Side-chain preferences of a minibinder against ribosomal protein L23

The surface that the binder covers on 50S ribosomal protein L23 from Candidatus Zambryskibacteria comprises a largely nonpolar run of strand and loop, an adjoining helix and the C-terminal tail. The 93-residue binder meets it mainly with its third and fourth helices. Every structure and binding effect described here is computed, not measured.

Target sequence: MAKAKVELNKKIILGPCITEKAMIGADKNDVYAFNVTKSVNKHAIALAIKEAYQVTPKKINVTNAGENKKAYVYLKKGDKIEII

Starting binder sequence: SKELEKIKKELLDLLKKIDSLSPEEASKRFEKKAKKLRKLMPKREKFFREMDYHLRRAVRAYNKRKTKKSRERLIFILSYMIKVLIWLIRNAQ

Computed backbone of the complex, before any changes:
Amino acid sequence: MAKAKVELNKKIILGPCITEKAMIGADKNDVYAFNVTKSVNKHAIALAIKEAYQVTPKKINVTNAGENKKAYVYLKKGDKIEII
Amino acid sequence: SKELEKIKKELLDLLKKIDSLSPEEASKRFEKKAKKLRKLMPKREKFFREMDYHLRRAVRAYNKRKTKKSRERLIFILSYMIKVLIWLIRNAQ
Repeated sequence: MAKAKVELNKKIILGPCITEKAMIGADKNDVYAFNVTKSVNKHAIALAIKEAYQVTPKKINVTNAGENKKAYVYLKKGDKIEII
Repeated sequence: SKELEKIKKELLDLLKKIDSLSPEEASKRFEKKAKKLRKLMPKREKFFREMDYHLRRAVRAYNKRKTKKSRERLIFILSYMIKVLIWLIRNAQ
């Protein structure tokens, strides 16, 4: 049970989006775009972000695009996700 | 993996040097590292195809204009993509 929850969380965030919109959002607007697994809701995504990056998102918008879901993670002023 | 760690170190070095390289050289070095990493991450093949598509468009746009602004844009895109590749390596554990 606990092992399965940890592995599910690791599978939630599939990677940063590499579109120009995502790049600009991360650089200029404190908005981070991630590809996420289709089966997850905003609550699960927020927990995965908090666990992985120690920030609590201000807002998360999700879209269903093709094979994967995209999550746009809006951060509070002063919070950053360091992808390095 | 020892191979992934070596590529990560090379990507970090490229990121440090990128502002001192011509866009052509930066692109060439990035593509070489990305090709190596792509072979080590077959489950990420769709990601690498998408990345290549966006990179090729940015390179083509730079080659058409060759302005200071188009150079800065290509370098920005390369820098972001380098950071994403480092992310992939760190999260491959």

Each variant is made from the incumbent, the best design so far, and compared with it. All mutations are in the binder.

F76V shrinks a fourth-helix residue lying against target M23 and D27. Predicted affinity is essentially unchanged, and F76 stays. Valine keeps only D27, while binder Y80 gains target A26 and I83, which may compensate.

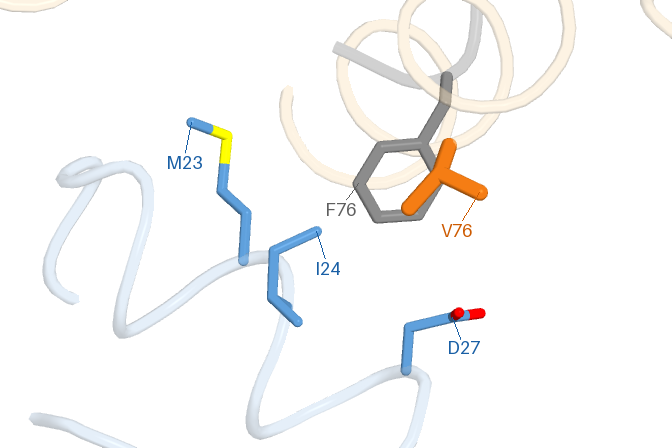
F76V beside target M23, I24 and D27, with the old side chain gray, the new one orange and target residues blue. Throughout, dashed lines are the polar contacts of just the one model drawn; a bond that most other predictions lack is treated as absent in the text.

I77L alters the neighboring residue, which rests on target M23. With leucine installed, the design is predicted to be an inferior binder and is dropped. Leucine still touches M23, but binder K83 loses target I83, so the different branching may subtly shift the helix.

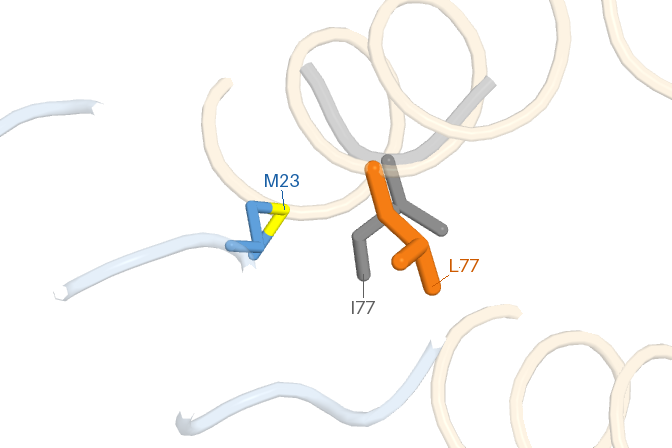
I77L beside target M23.

R90E reverses the charge of a fourth-helix arginine that contacts the target's terminal I84 and hydrogen-bonds to its backbone. Variant and incumbent are predicted to bind about equally, so the incumbent stands. Glutamate makes no lasting target contact, which suggests that the arginine's bond is dispensable.

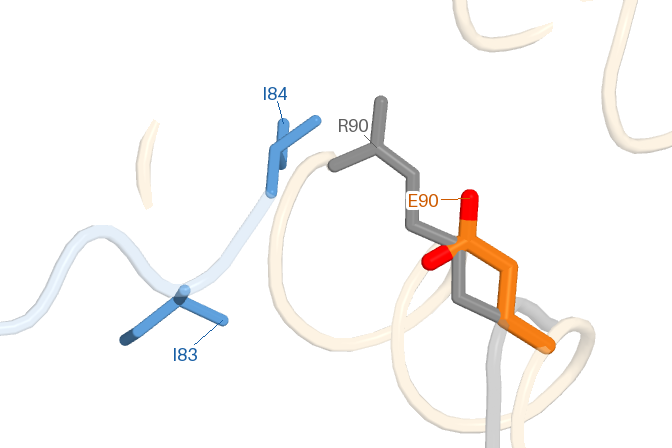
R90E beside target I83 and I84.

K2D changes a first-helix residue with no stable target contact. Swapping in aspartate leaves the design binding much like the incumbent in the model, and it is not kept. The new residue is also away from the interface, which probably explains the indifference.

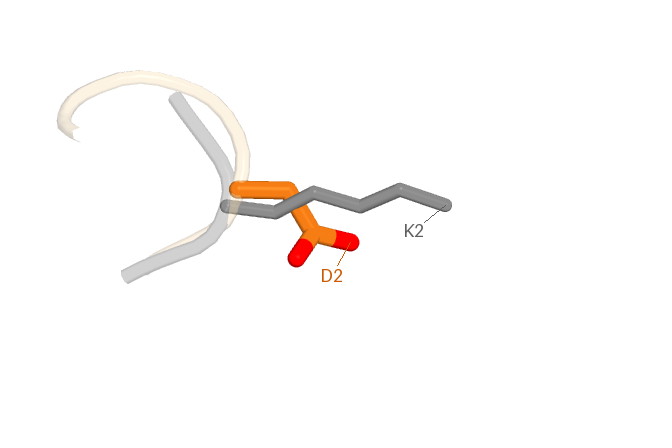
K2D, with no target residue near enough to draw.

K46I replaces a third-helix lysine that forms a salt bridge with target E67. After this mutation, the binder shows parity in predicted affinity, and K46 remains. Isoleucine only grazes E67, so this peripheral charge pair appears to add little.

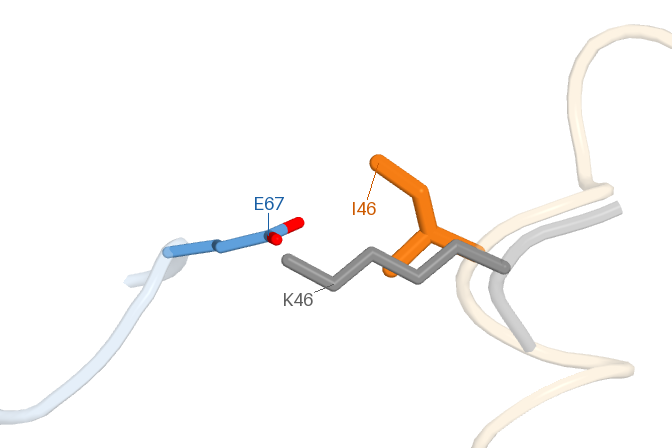
K46I beside target E67.

Y80L removes a fourth-helix tyrosine that lies on target I18 and M23 and hydrogen-bonds to the backbone of C17. The complex is predicted to form far less readily, and the variant is discarded. The model finds no reliable placement for it. Leucine has neither the broad ring nor the hydroxyl, and either loss could be responsible.

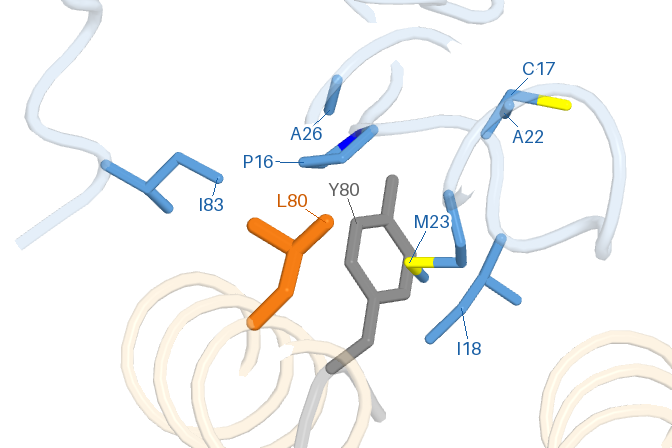
Y80L among target P16, C17, I18, A22, M23, A26 and I83.

E50L/W87H/R90W changes both interface helices. Binder E50 touches target I18, and R90 holds target I84. Binder W87 covers target I13 through P16 and I83 and hydrogen-bonds to Y53. Predicted affinity is greatly reduced, and the incumbent stands. No dependable pose emerges. Losing tryptophan's wide nonpolar face is a plausible cause, although no mutation is tested alone.

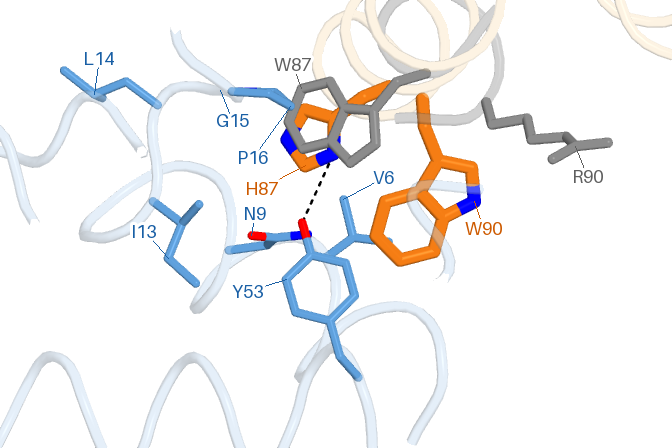
W87H and R90W near target V6, N9, I13 through P16 and Y53.

I77F puts a ring in place of the isoleucine resting on target M23. With it installed, the design is a superior binder by prediction and becomes the incumbent. Phenylalanine reaches target I18, T19 and E20 as well as M23, and binder Y80 gains target A22. The ring probably fills space that neither isoleucine nor leucine reaches.

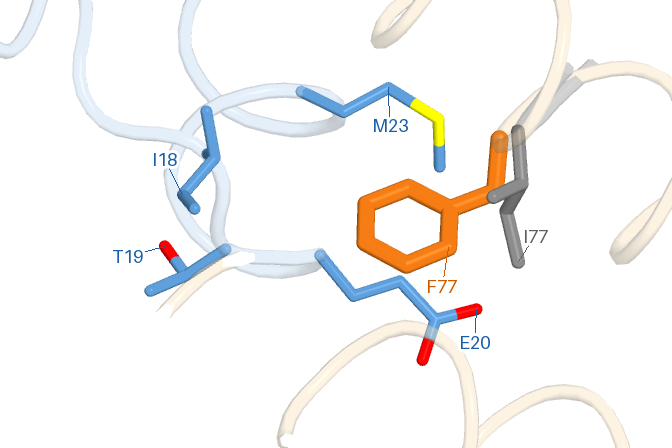
I77F beside target I18, T19, E20 and M23.

R90N shortens and neutralizes the arginine, which in this incumbent simply leans on target I84. The variant is predicted to bind tighter than the incumbent and is carried forward. Asparagine has no persistent target contact, just as glutamate had none in the earlier background, so the contacts do not explain the gain.

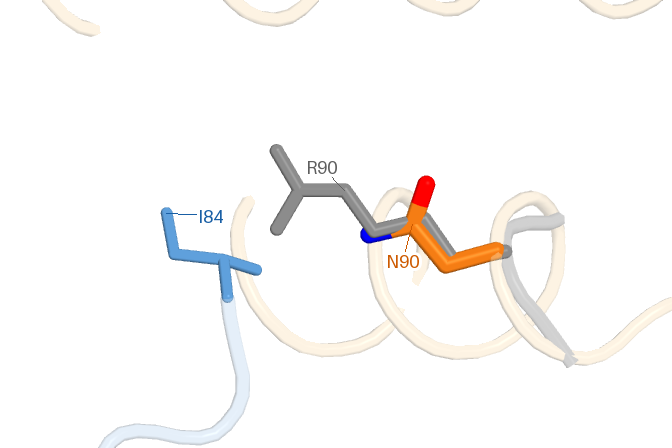
R90N beside target I84.

F47M/F76I/M81N alters third-helix F47, which lies on target I18; F76, on target M23 and D27; and fourth-helix M81, which grazes target I18. Swapping these in gives a weaker predicted binder, which is set aside. Binder M47 only brushes I18, I76 keeps just D27, and N81 skims I18 and M23. Binder F77 also loses I18 and T19. Thinner coverage of I18 may underlie the decline, but this variant cannot apportion blame.

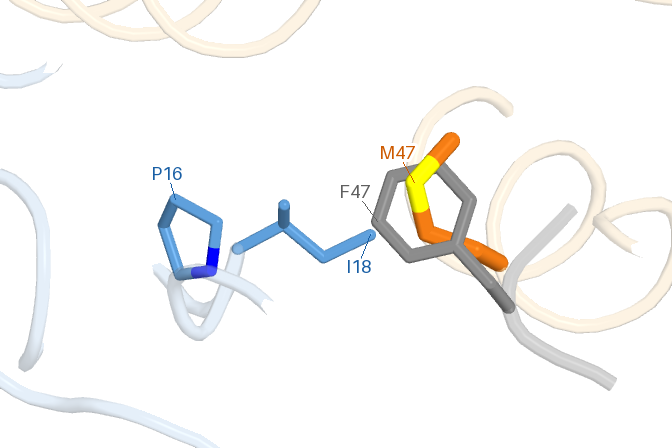
F47M beside target P16 and I18.

F47L changes only the ring lying on target I18. After this mutation, the binder shows a loss in predicted affinity, and F47 is retained. Like methionine, leucine scarcely reaches I18, suggesting that an aromatic ring is better shaped to span the gap.

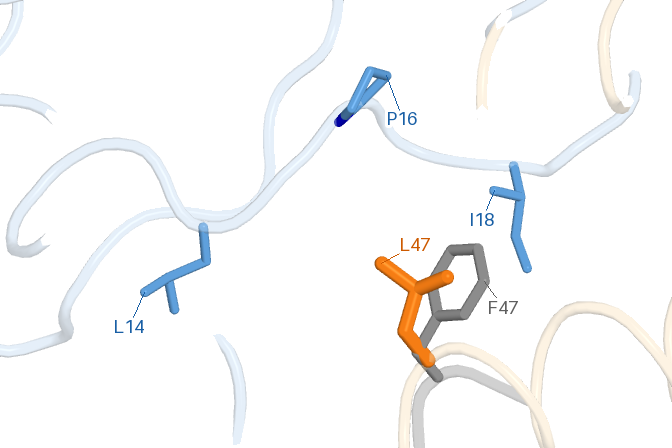
F47L beside target L14, P16 and I18.

E50F/H54L/I86E replaces binder E50, now only skimming target I18; third-helix H54, on target I18 and T19; and fourth-helix I86, on target I84. The modelled complex forms much less readily, and the variant is rejected. Its placement is uncertain. Crowding at position 50, loss of the histidine, or an acid near the target's terminal carboxylate could each contribute.

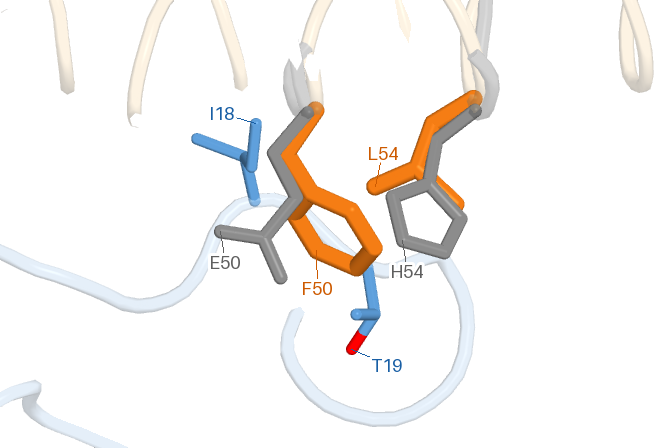
H54L and E50F beside target I18 and T19, with the variant laid onto the earlier design's pose.

M81N, on its own, replaces the methionine that grazes target I18. Predicted affinity falls sharply, and M81 stays. Asparagine lightly touches target I18 and M23, while binder H54 loses target T19 and F77 loses I18 and T19. Methionine may therefore support the neighbors that grip this loop. The earlier combination containing M81N suffered less, so these effects do not seem simply additive.

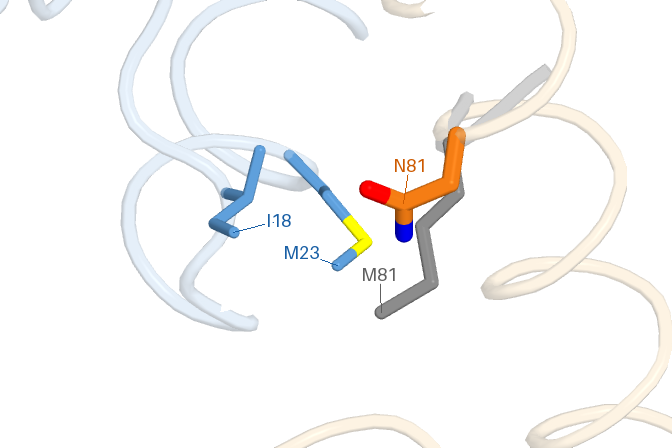
M81N beside target I18 and M23.

F47Y/F76M/L88K alters the rings on target I18 and on target M23 and D27, together with a fourth-helix leucine that has no regular target contact. With these installed, the design is predicted to be an equivalent binder and is not adopted. Binder Y47 keeps I18 and hydrogen-bonds to the backbone of target P16, and M76 preserves the old contacts. Binder K88 bonds to the backbone of target L14, while binder R44 loses its bond there. Retained packing and exchanged polar partners may account for the tie.

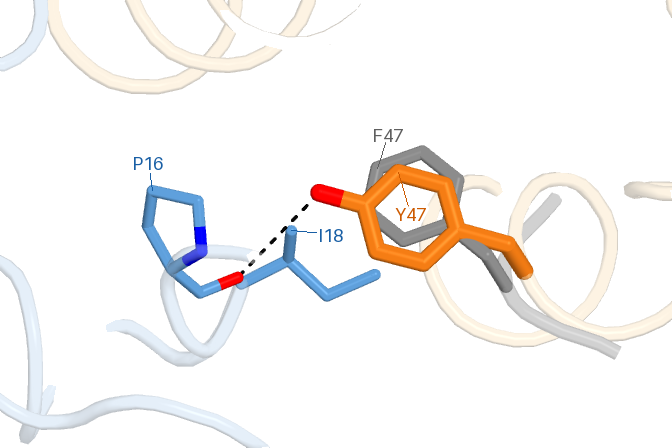
F47Y beside target P16 and I18.

E50P/F77N/K83S replaces the glutamate skimming target I18, the ring spanning target I18, T19, E20 and M23, and a fourth-helix lysine lying on target I83 and I84. The variant is predicted to bind tighter than the incumbent and takes its place. Binder P50 settles on I18, N77 keeps only M23, and S83 keeps target I83. Binder H54 now hydrogen-bonds to the backbone of target I18 and touches E20, and F47 gains target G15. Smaller side chains may let the third helix sit closer, offsetting the lost ring, though this comparison credits no single mutation.

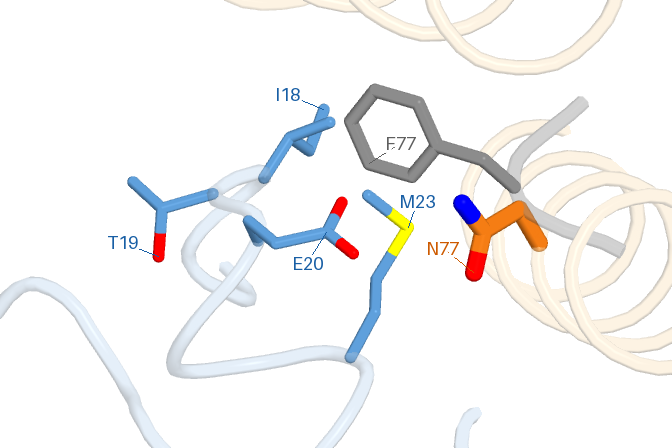
F77N beside target I18, T19, E20 and M23.

S83K restores lysine where serine touches target I83. Swapping it back yields a weaker binder in the model, so serine stays. Lysine contacts target I84 instead, and binder H54 loses target E20, although binder W87 gains a hydrogen bond to target Y53. This reversal isolates a benefit of serine in this background, perhaps because a short side chain lets the helix seat better against the tail.

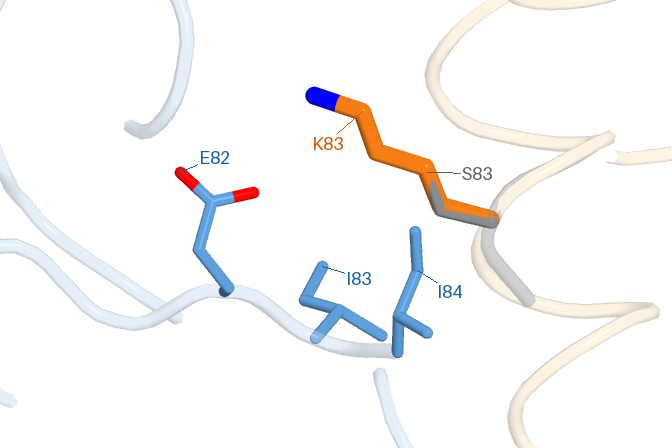
S83K beside target E82, I83 and I84.

The best design overall carries E50P/I77N/K83S/R90N. It is predicted to bind far better than the start, with a confidently modelled interface.

Final binder sequence: SKELEKIKKELLDLLKKIDSLSPEEASKRFEKKAKKLRKLMPKREKFFRPMDYHLRRAVRAYNKRKTKKSRERLIFNLSYMISVLIWLINNAQ

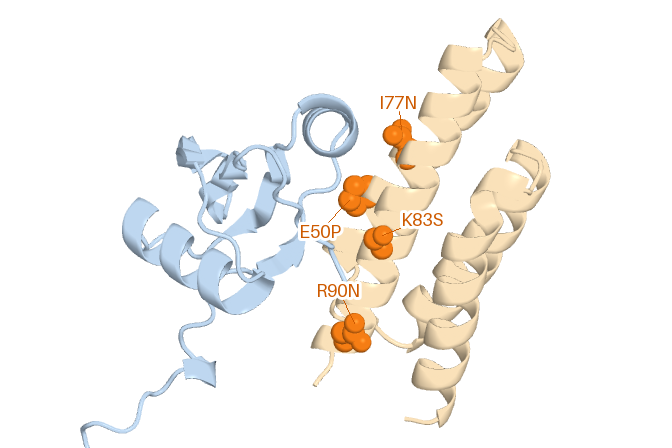
The final complex, with the target pale blue, the binder pale orange and side chains that differ from the start as orange spheres.

The predictions favor a binder that surrounds target I18 with nonpolar side chains, here F47, P50, M51, M81 and V84. Binder position 47 appears to prefer an aromatic ring, and 81 favors methionine over asparagine despite its modest direct contact. Binder Y80 and H54 add hydrogen bonds to the target backbone at C17 and I18, while binder W87 covers the target's L14 to P16 strand and its tail. The evidence is direct for Y80, whereas H54 and W87 are changed only in combinations.

Near the target's tail, the predictions favor small, neutral polar residues at binder positions 83 and 90, with nonpolar I86 left against target I84. Binder position 77 depends on context, accepting phenylalanine alone or asparagine alongside P50 and S83. Positions 2, 46 and 76 appear tolerant. The changes to avoid are leucine at 47, 77 or 80, asparagine at 81, and lysine at 83 in the final setting. Overall, close packing around target I18 seems to count for more than extra polar contacts at the rim.